# Nanobody substitutions against a ribonuclease P protein

A tyrosine, with its broad ring and hydrogen-bonding hydroxyl, sat on a strand at the binding site of the target, the ribonuclease P protein component from Planctomycetia. The site also took in neighboring loops and a helical face rich in arginine. Structures and outcomes were computed rather than measured, so every statement about binding is a prediction drawn from a modeled interface.

Target sequence: MVDPTSHRFGREKRIRKRAEFDRVYQSNVYVADEVLVVRGCRGETTRLGLSVSRKVGNAVERNRWKRRIREVFRLAYDRLPQGLDLVVRPRKGATCDFDLIASSLPLLAQRIARHLERTDG

Starting nanobody: QVQLVESGGGLVQAGGSLRLACIASGRSIDSLSVAWFRQAPGKEREFVAAIDDEGGNTYYGESVKGRFTISRDNAKNTVYLQMNRLKPEDTAVYFCAAVLGLGGGGQPRDEYLFWGQGTQVTVSS

A model of the two together, with the target as the first chain:
Amino acid sequence: MVDPTSHRFGREKRIRKRAEFDRVYQSNVYVADEVLVVRGCRGETTRLGLSVSRKVGNAVERNRWKRRIREVFRLAYDRLPQGLDLVVRPRKGATCDFDLIASSLPLLAQRIARHLERTDG
Amino acid sequence: QVQLVESGGGLVQAGGSLRLACIASGRSIDSLSVAWFRQAPGKEREFVAAIDDEGGNTYYGESVKGRFTISRDNAKNTVYLQMNRLKPEDTAVYFCAAVLGLGGGGQPRDEYLFWGQGTQVTVSS
Repeated sequence: MVDPTSHRFGREKRIRKRAEFDRVYQSNVYVADEVLVVRGCRGETTRLGLSVSRKVGNAVERNRWKRRIREVFRLAYDRLPQGLDLVVRPRKGATCDFDLIASSLPLLAQRIARHLERTDG
Repeated sequence: QVQLVESGGGLVQAGGSLRLACIASGRSIDSLSVAWFRQAPGKEREFVAAIDDEGGNTYYGESVKGRFTISRDNAKNTVYLQMNRLKPEDTAVYFCAAVLGLGGGGQPRDEYLFWGQGTQVTVSS
């Protein structure tokens, strides 16, 4: 049985301040597939920041992307590598589909973690 | 859907230069992070150089740093490896590899999805 509290998406799991986003971008650590681009750096816990620009679509489409990415992050949290600040954006031209995002995000997060382990030397 | 074709390999005297080309088709090279790997007889495939899809940052293996230069020509959909001051130890099959996005340094070969068939570089003493 999954612990319901492990799936909460509270404020402590969110990257919200510009300085926090800037720190992730400054790492220049990123991976991508056909669905998402994920940037990452080390953090104390694993947190999610969203970068869903107007180039993705109108407000309805942008809010759908944000909701789907947050939902996947929340549901997959226990399977994600810990100690990562992740900034996620949709890949240009990608379909906003829950199953595609759910397949993409955990794998990209794992690649970020491996990438960071290789550069911590 | 992405095909990579290497060219420019051959036989060269030590101290000489070669320029390898990796021509991509099926996708624009500006959407790909591209790397060169090489494999000498009896050795494992090793990272040589990489160029990120975003920002154009470049990375080099320690044994080639200062001698090799990776660059991109988006108009020709091609990534180049300029190899100067070649040594017999640079003798290998050189492979071009690519992936949809990968930043932050040289990465292991298993991060790359698309591969060329390789081009032989032989440096004689």

Residues are numbered sequentially along each chain, not by an antibody scheme. All substitutions were in the binder, and each mutant was built on and compared with the template, the best design up to that point.

## Q107K

Binder Gln107, in CDR3, hydrogen-bonded to target His115 and Arg118 and lay against the histidine. In the presence of Q107K, predicted binding appeared greatly diminished. The mutant could not be placed reliably on the target. Lysine probably suited this spot poorly because it cannot accept hydrogen bonds and brings positive charge toward an arginine-rich helix.

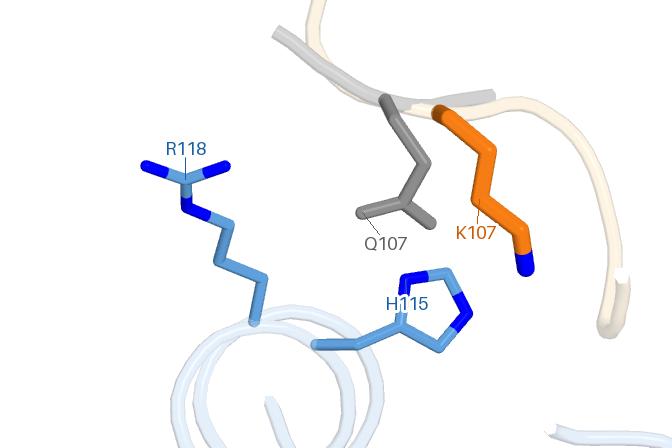
Q107K beside target His115 and Arg118, with the old side chain in gray, the new one in orange and target residues in blue. Each close-up shows one of several predicted models, with close polar atoms joined by dashes; the text goes by what most predictions agree on, which may be fewer bonds.

## L102M

Binder Leu102, in CDR3, only grazed target Tyr30, Val31, Arg111 and His115. When the binder took on L102M, the result was a predicted improvement in binding. Met102 settled against target His115, perhaps because its longer, unbranched chain reached a surface that leucine could not. This mutant became the template.

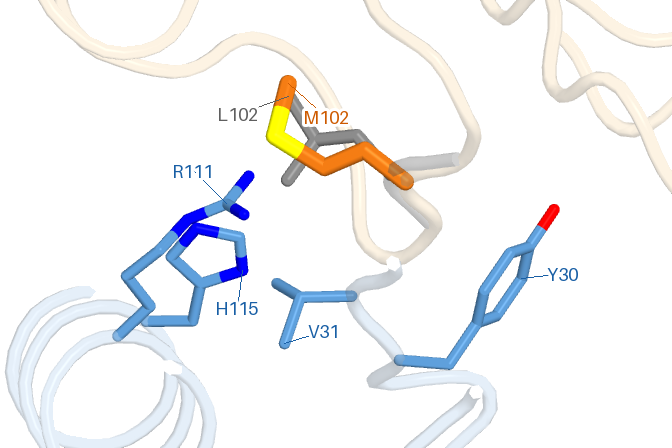
L102M among target Tyr30, Val31, Arg111 and His115.

## G103N

Binder Gly103, in CDR3, formed a backbone-to-backbone hydrogen bond with target Tyr30. Following G103N, the binder was predicted to bind far less tightly. No dependable binding mode emerged. Glycine allows backbone angles that other residues resist, and this version of the loop may have been unable to accommodate a side chain there.

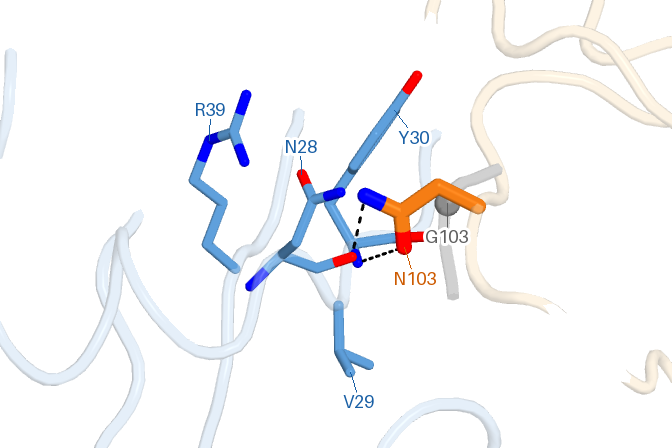
G103N near target Asn28, Val29, Tyr30 and Arg39.

## G103N, G106L and P108W

In CDR3, binder Gly103 paired with the backbone of target Tyr30, Gly106 had no lasting contact, and Pro108 rested on target Arg118. With all three substitutions present, predicted binding appeared essentially unaffected, and the template was kept.

Asn103 preserved the backbone pairing, lay against target Tyr30 and hydrogen-bonded to the backbone of target Asn28. Leu106 found no steady partner, while Trp108 covered target His115 and Arg118. Binder Asp110 and Glu111 gained contacts on that helix, but CDR2 lost hydrogen bonds to target Asn28 and Tyr30. The accompanying substitutions seemed to offset the cost of G103N.

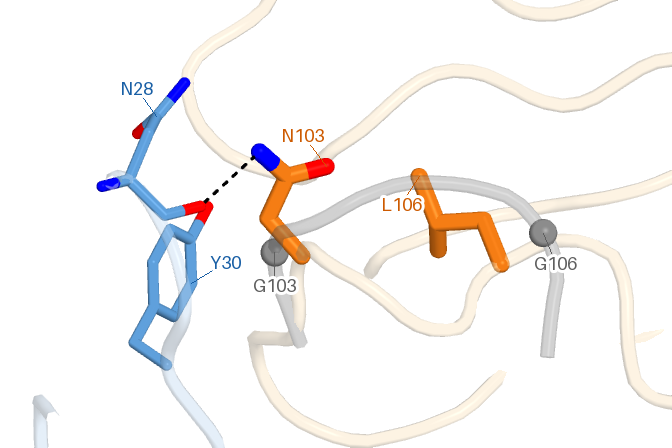
G103N and G106L, with target Asn28 and Tyr30.

## S31D and D52N

Binder Ser31, in CDR1, hydrogen-bonded through its backbone to target Arg91, and binder Asp52, in CDR2, hydrogen-bonded to target Asn28. When the binder took on S31D and D52N, the result was no appreciable change in predicted binding. Asp31 kept the backbone bond, Asn52 merely brushed target Tyr30, and binder Glu111 gained a hydrogen bond to target His115. Gain and loss may have canceled, and the pair was not adopted.

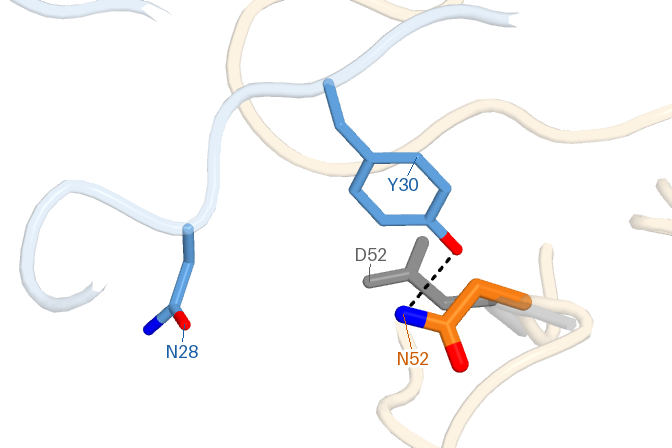
D52N near target Asn28 and Tyr30.

## S31D and G103N

Binder Ser31 and Gly103 both used their backbones, hydrogen-bonding to target Arg91 and Tyr30, respectively. Following S31D and G103N, the binder was expected to bind much less tightly. Its position on the target was uncertain, as with G103N alone, so the CDR1 aspartate apparently did not relieve the difficulty in CDR3.

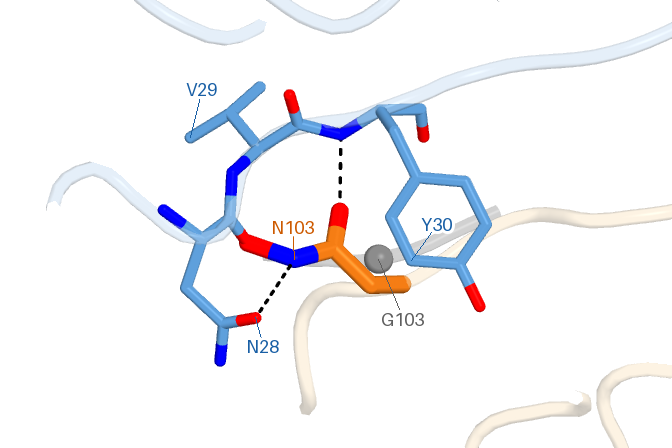
G103N beside target Asn28, Val29 and Tyr30.

## S31D, D52N and P108W

Binder Ser31 made its backbone bond to target Arg91, Asp52 bonded to target Asn28, and Pro108 leaned on target Arg118. In the presence of S31D, D52N and P108W, predicted binding appeared enhanced, and all three entered the template.

Asp31 and Asn52 made only glancing contact with target Arg91 and Tyr30, respectively, while Trp108 lay on target Arg118. Binder Asp110 gained a salt bridge to that arginine and Glu111 a hydrogen bond to target His115, although binder Tyr59, Leu100 and Gln107 gave up contacts. Since S31D and D52N had been neutral together, P108W made the difference in this background. A broad indole ring plausibly offers arginine a better surface than proline does.

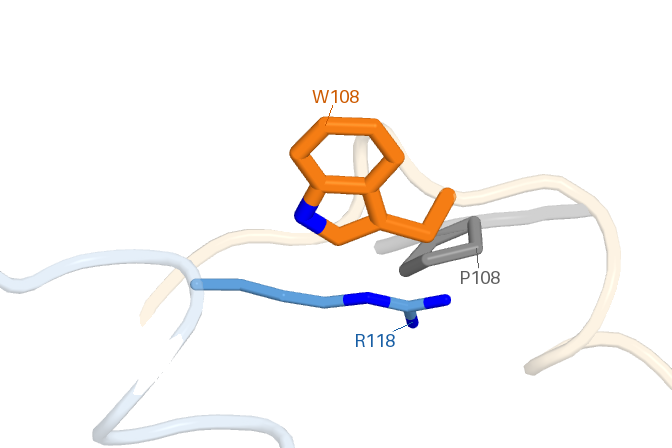
P108W beside target Arg118.

## R27Y, G103N and W108Y

Binder Arg27, in CDR1, formed a salt bridge with target Glu34 while sitting near the like charge of target Arg91. Binder Gly103 made backbone bonds to target Tyr30 and His115, and Trp108 covered target Arg118. When the binder took on R27Y, G103N and W108Y, the result was a large predicted loss of binding. The model gave no trustworthy arrangement. The removed salt bridge, the smaller ring and the lost glycine could each have contributed.

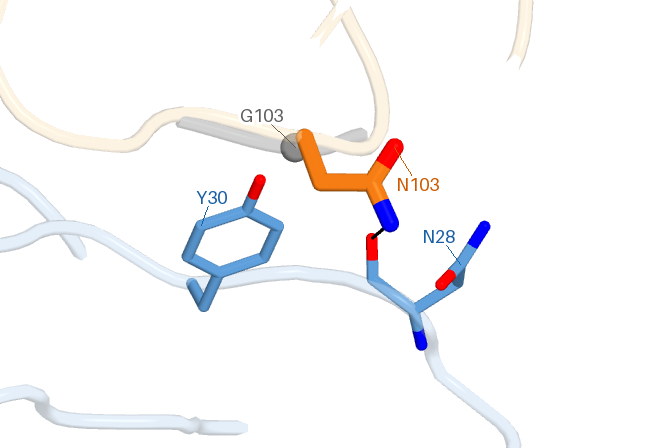
G103N near target Asn28 and Tyr30.

## G103N and G106L

Binder Gly103 still bonded through its backbone to target Tyr30 and His115, and Gly106 had no persistent partner. Following G103N and G106L, the binder was predicted to bind more tightly, and both substitutions were carried forward.

Asn103 kept the pairing with target Tyr30, rested against that residue and hydrogen-bonded to the backbone of target Asn28. Binder Asn52 gained a hydrogen bond to target Tyr30, and binder Glu111 gained salt bridges to target Arg111 and Arg114, while binder Glu54 and Gly104 lost contacts. Leu106 made no steady contact, yet Asn103 had been reliably placed only in its company. The leucine may have shaped the loop to admit the asparagine, although it was never tested alone.

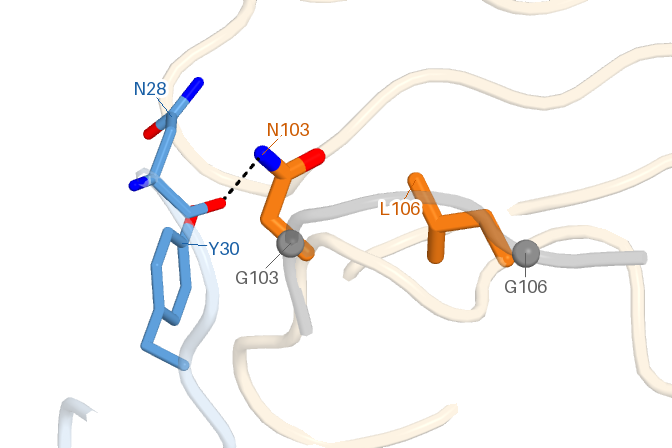
G103N and G106L, shown with target Asn28 and Tyr30.

## R109L

Binder Arg109, in CDR3, had no sustained contact with the target. In the presence of R109L, predicted binding appeared unaffected. Leu109 likewise stayed clear, suggesting that this side chain mattered little to the interface. The template kept its arginine.

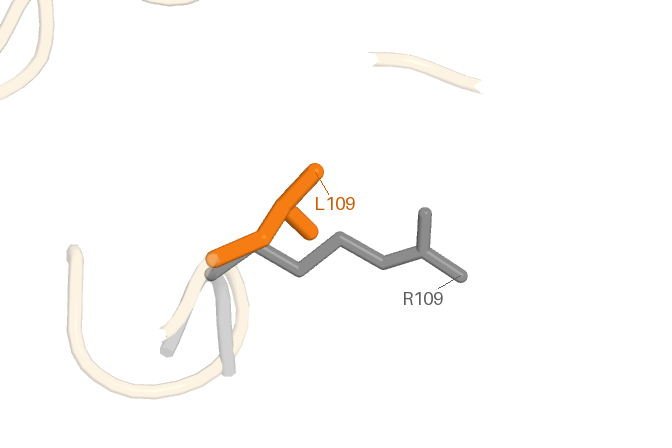
R109L, with no target residue close enough to be drawn.

## G101M

Binder Gly101, in CDR3, paired with the backbone of target Ala32. When the binder took on G101M, the result was about the same predicted binding. Met101 retained the pairing and nestled against target Ala32, Val37 and Arg91. There was room for a side chain, but the contacts did not explain why filling it brought no benefit. Gly101 was retained.

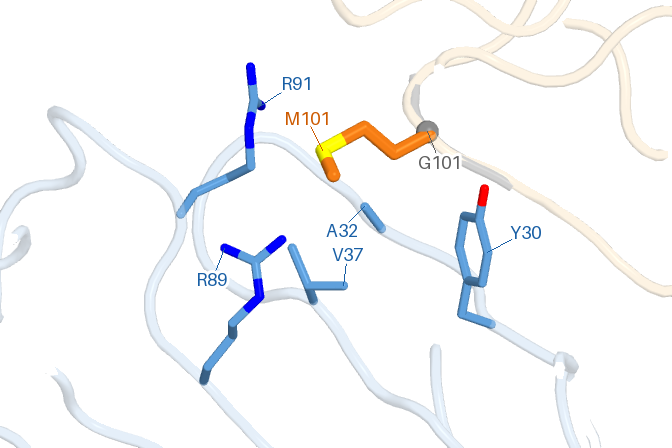
G101M among target Tyr30, Ala32, Val37, Arg89 and Arg91.

## D53R, L100W and E111N

Binder Asp53, in CDR2, touched and hydrogen-bonded to target Tyr30. In CDR3, Leu100 lay across target Asp33, Glu34 and Arg91, while Glu111 formed salt bridges with target Arg111, Arg114 and Arg118 and also engaged His115. Following D53R, L100W and E111N, the binder was expected to bind far less tightly. No credible complex was obtained. Removing acids and adding arginine probably worked against this basic site, and tryptophan may have been too bulky, but the effects could not be separated.

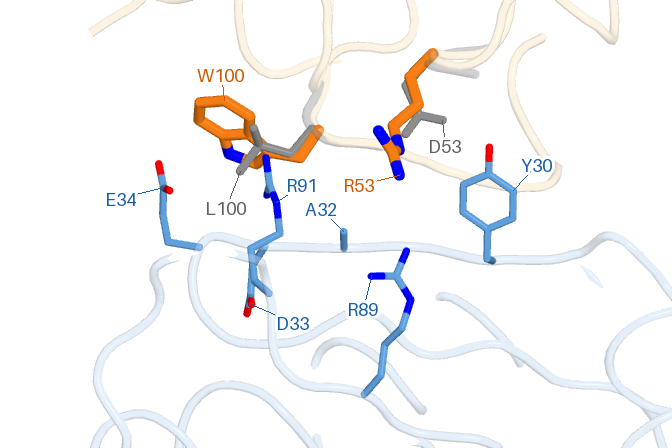
L100W and D53R laid onto the template's pose, with target Tyr30, Ala32, Asp33, Glu34, Arg89 and Arg91.

## N52R, D53E and M102D

Binder Asn52 and Asp53 both hydrogen-bonded to target Tyr30, and Met102 rested on target His115. In the presence of N52R, D53E and M102D, predicted binding appeared sharply diminished. The binder could not be positioned with confidence. Longer CDR2 side chains may have overshot the tyrosine, and a short, charged aspartate was unlikely to reproduce methionine's packing.

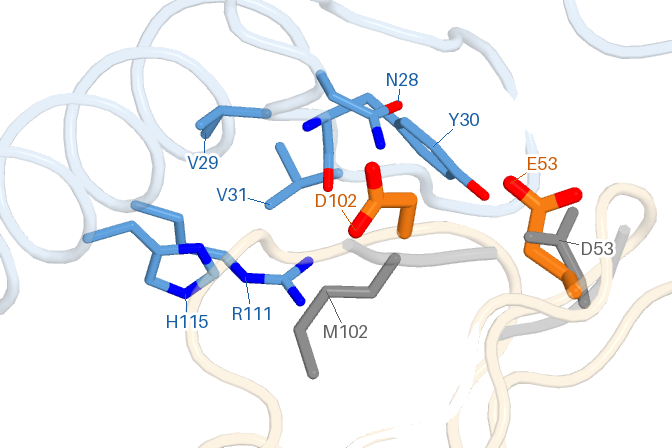
M102D and D53E laid onto the template's pose, near target Asn28, Tyr30, Val31, Arg111 and His115.

## N57D, G101L and N103K

Binder Asn57, in CDR2, hydrogen-bonded to target Asn28, Gly101 paired with target Ala32, and Asn103 engaged target Asn28 and Tyr30. When the binder took on N57D, G101L and N103K, the result was a large loss of predicted binding.

Asp57 had no steady contact. Leu101 kept the backbone pairing and touched target Ala32, and binder Gly104 gained backbone bonds. Lys103 still paired with target Tyr30 and lay along it and Asn28, but lost the hydrogen bond to Asn28 and brought positive charge near target Arg39. That repulsion and the lost bonds to Asn28 were plausible causes, though neither was isolated.

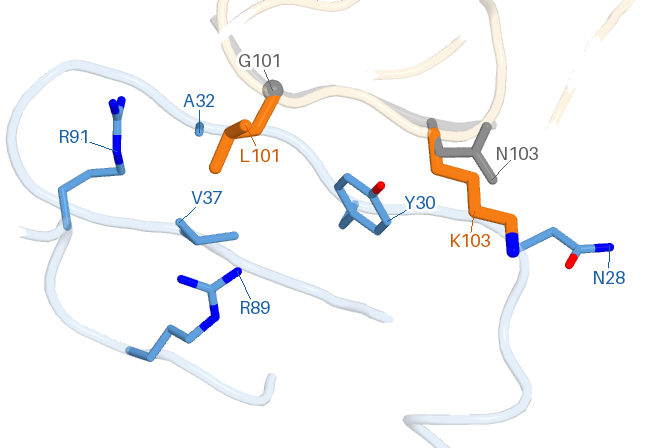
N103K and G101L, with target Asn28, Tyr30, Ala32, Val37, Arg89 and Arg91.

## D31Y and N103S

In this template, binder Asp31 lay against target Arg91 and formed a salt bridge with it, while Asn103 engaged target Asn28 and Tyr30. Following D31Y and N103S, the binder was predicted to bind much less tightly. Tyr31 touched Arg91 and bonded to it through the backbone, but could not replace the charge pairing. Ser103 kept the same kinds of contact as asparagine. The lost salt bridge was the visible suspect, although a cost from the smaller serine could not be excluded.

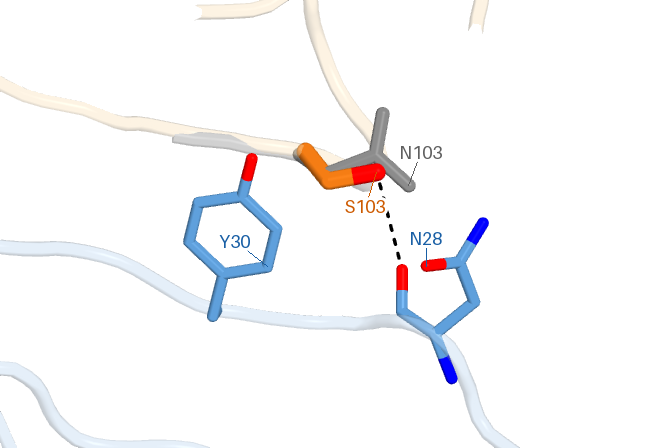
N103S beside target Asn28 and Tyr30.

## N52D and M102L

Binder Asn52 hydrogen-bonded to target Tyr30, and Met102 sat against target His115. With N52D and M102L restoring the starting residues, predicted binding appeared diminished. Asp52 kept the hydrogen bond, but Leu102 again only skimmed its surroundings, and binder Glu111 lost its salt bridge to target Arg118. This agreed with the earlier benefit of methionine, without ruling out an effect of N52D.

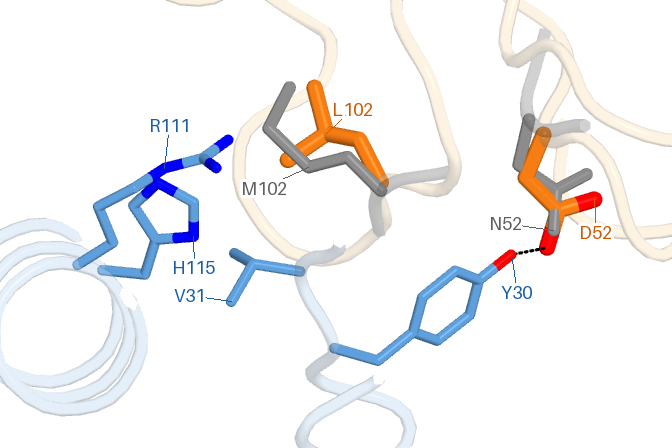
M102L and N52D, with target Tyr30, Val31, Arg111 and His115.

## N103S and G104S

Binder Asn103 engaged target Asn28 and Tyr30, while neighboring Gly104 lightly brushed target Asn28, Val29, His115 and Thr119. When the binder took on N103S and G104S, the result was a predicted loss of binding.

Ser103 touched and hydrogen-bonded to both of its target neighbors, Ser104 met target Val29 and bonded to His115, and binder Trp108 reached target Thr119. However, binder Met102 lost its packing on target His115, and Glu111 its salt bridge to target Arg118. The new contacts may have come at the expense of more valuable ones.

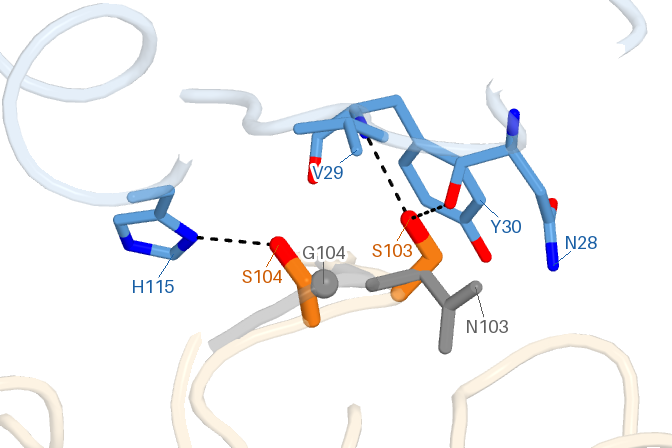
N103S and G104S among target Asn28, Val29, Tyr30 and His115.

## The final design

The best design carried S31D, D52N, L102M, G103N, G106L and P108W. It was predicted to bind far better than the starting nanobody, with a confidently modeled interface.

Final sequence: QVQLVESGGGLVQAGGSLRLACIASGRSIDDLSVAWFRQAPGKEREFVAAINDEGGNTYYGESVKGRFTISRDNAKNTVYLQMNRLKPEDTAVYFCAAVLGMNGGLQWRDEYLFWGQGTQVTVSS

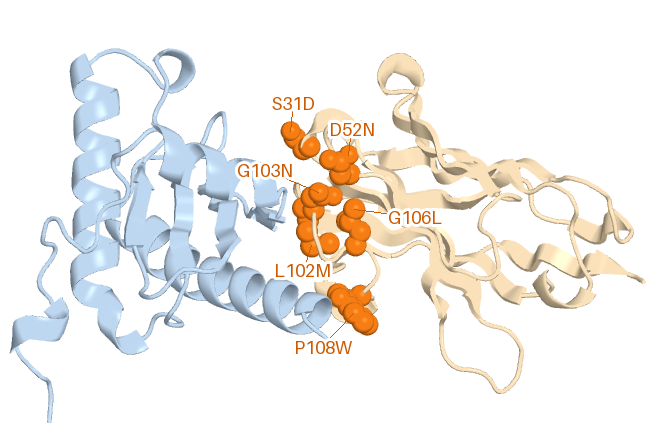
The final complex, with the target in pale blue, the binder in pale orange and side chains that differ from the start as orange spheres.

## What this target wants

Along the target's strand, the predictions favored CDR3 backbone pairing, from binder position 101 to Ala32 and from 103 to Tyr30. Compact polar residues surrounded target Tyr30 and Asn28: binder Asn52, Asp53, Asn57 and Asn103. Asparagine at 103 was favored only alongside Leu106.

On the target's helix, the predictions favored methionine at binder position 102 against His115 and tryptophan at 108 against Arg118, with binder Asp110 and Glu111 meeting the arginines. Elsewhere, the best design paired binder Asp31 with target Arg91, Glu54 with target Arg39 and Arg27 with target Glu34, and laid Leu100 across the target's Asp33 and Glu34 loop. Most of these supporting residues were not tested individually.

The predictions disfavored lysine at binder position 107, and also combinations that added positive charge at 52, 53 or 103, removed the acids at 31 or 111, or put serine at 103. Methionine at 101 and leucine at 109 brought no predicted gain, and added contacts alone were not a dependable sign of a better design.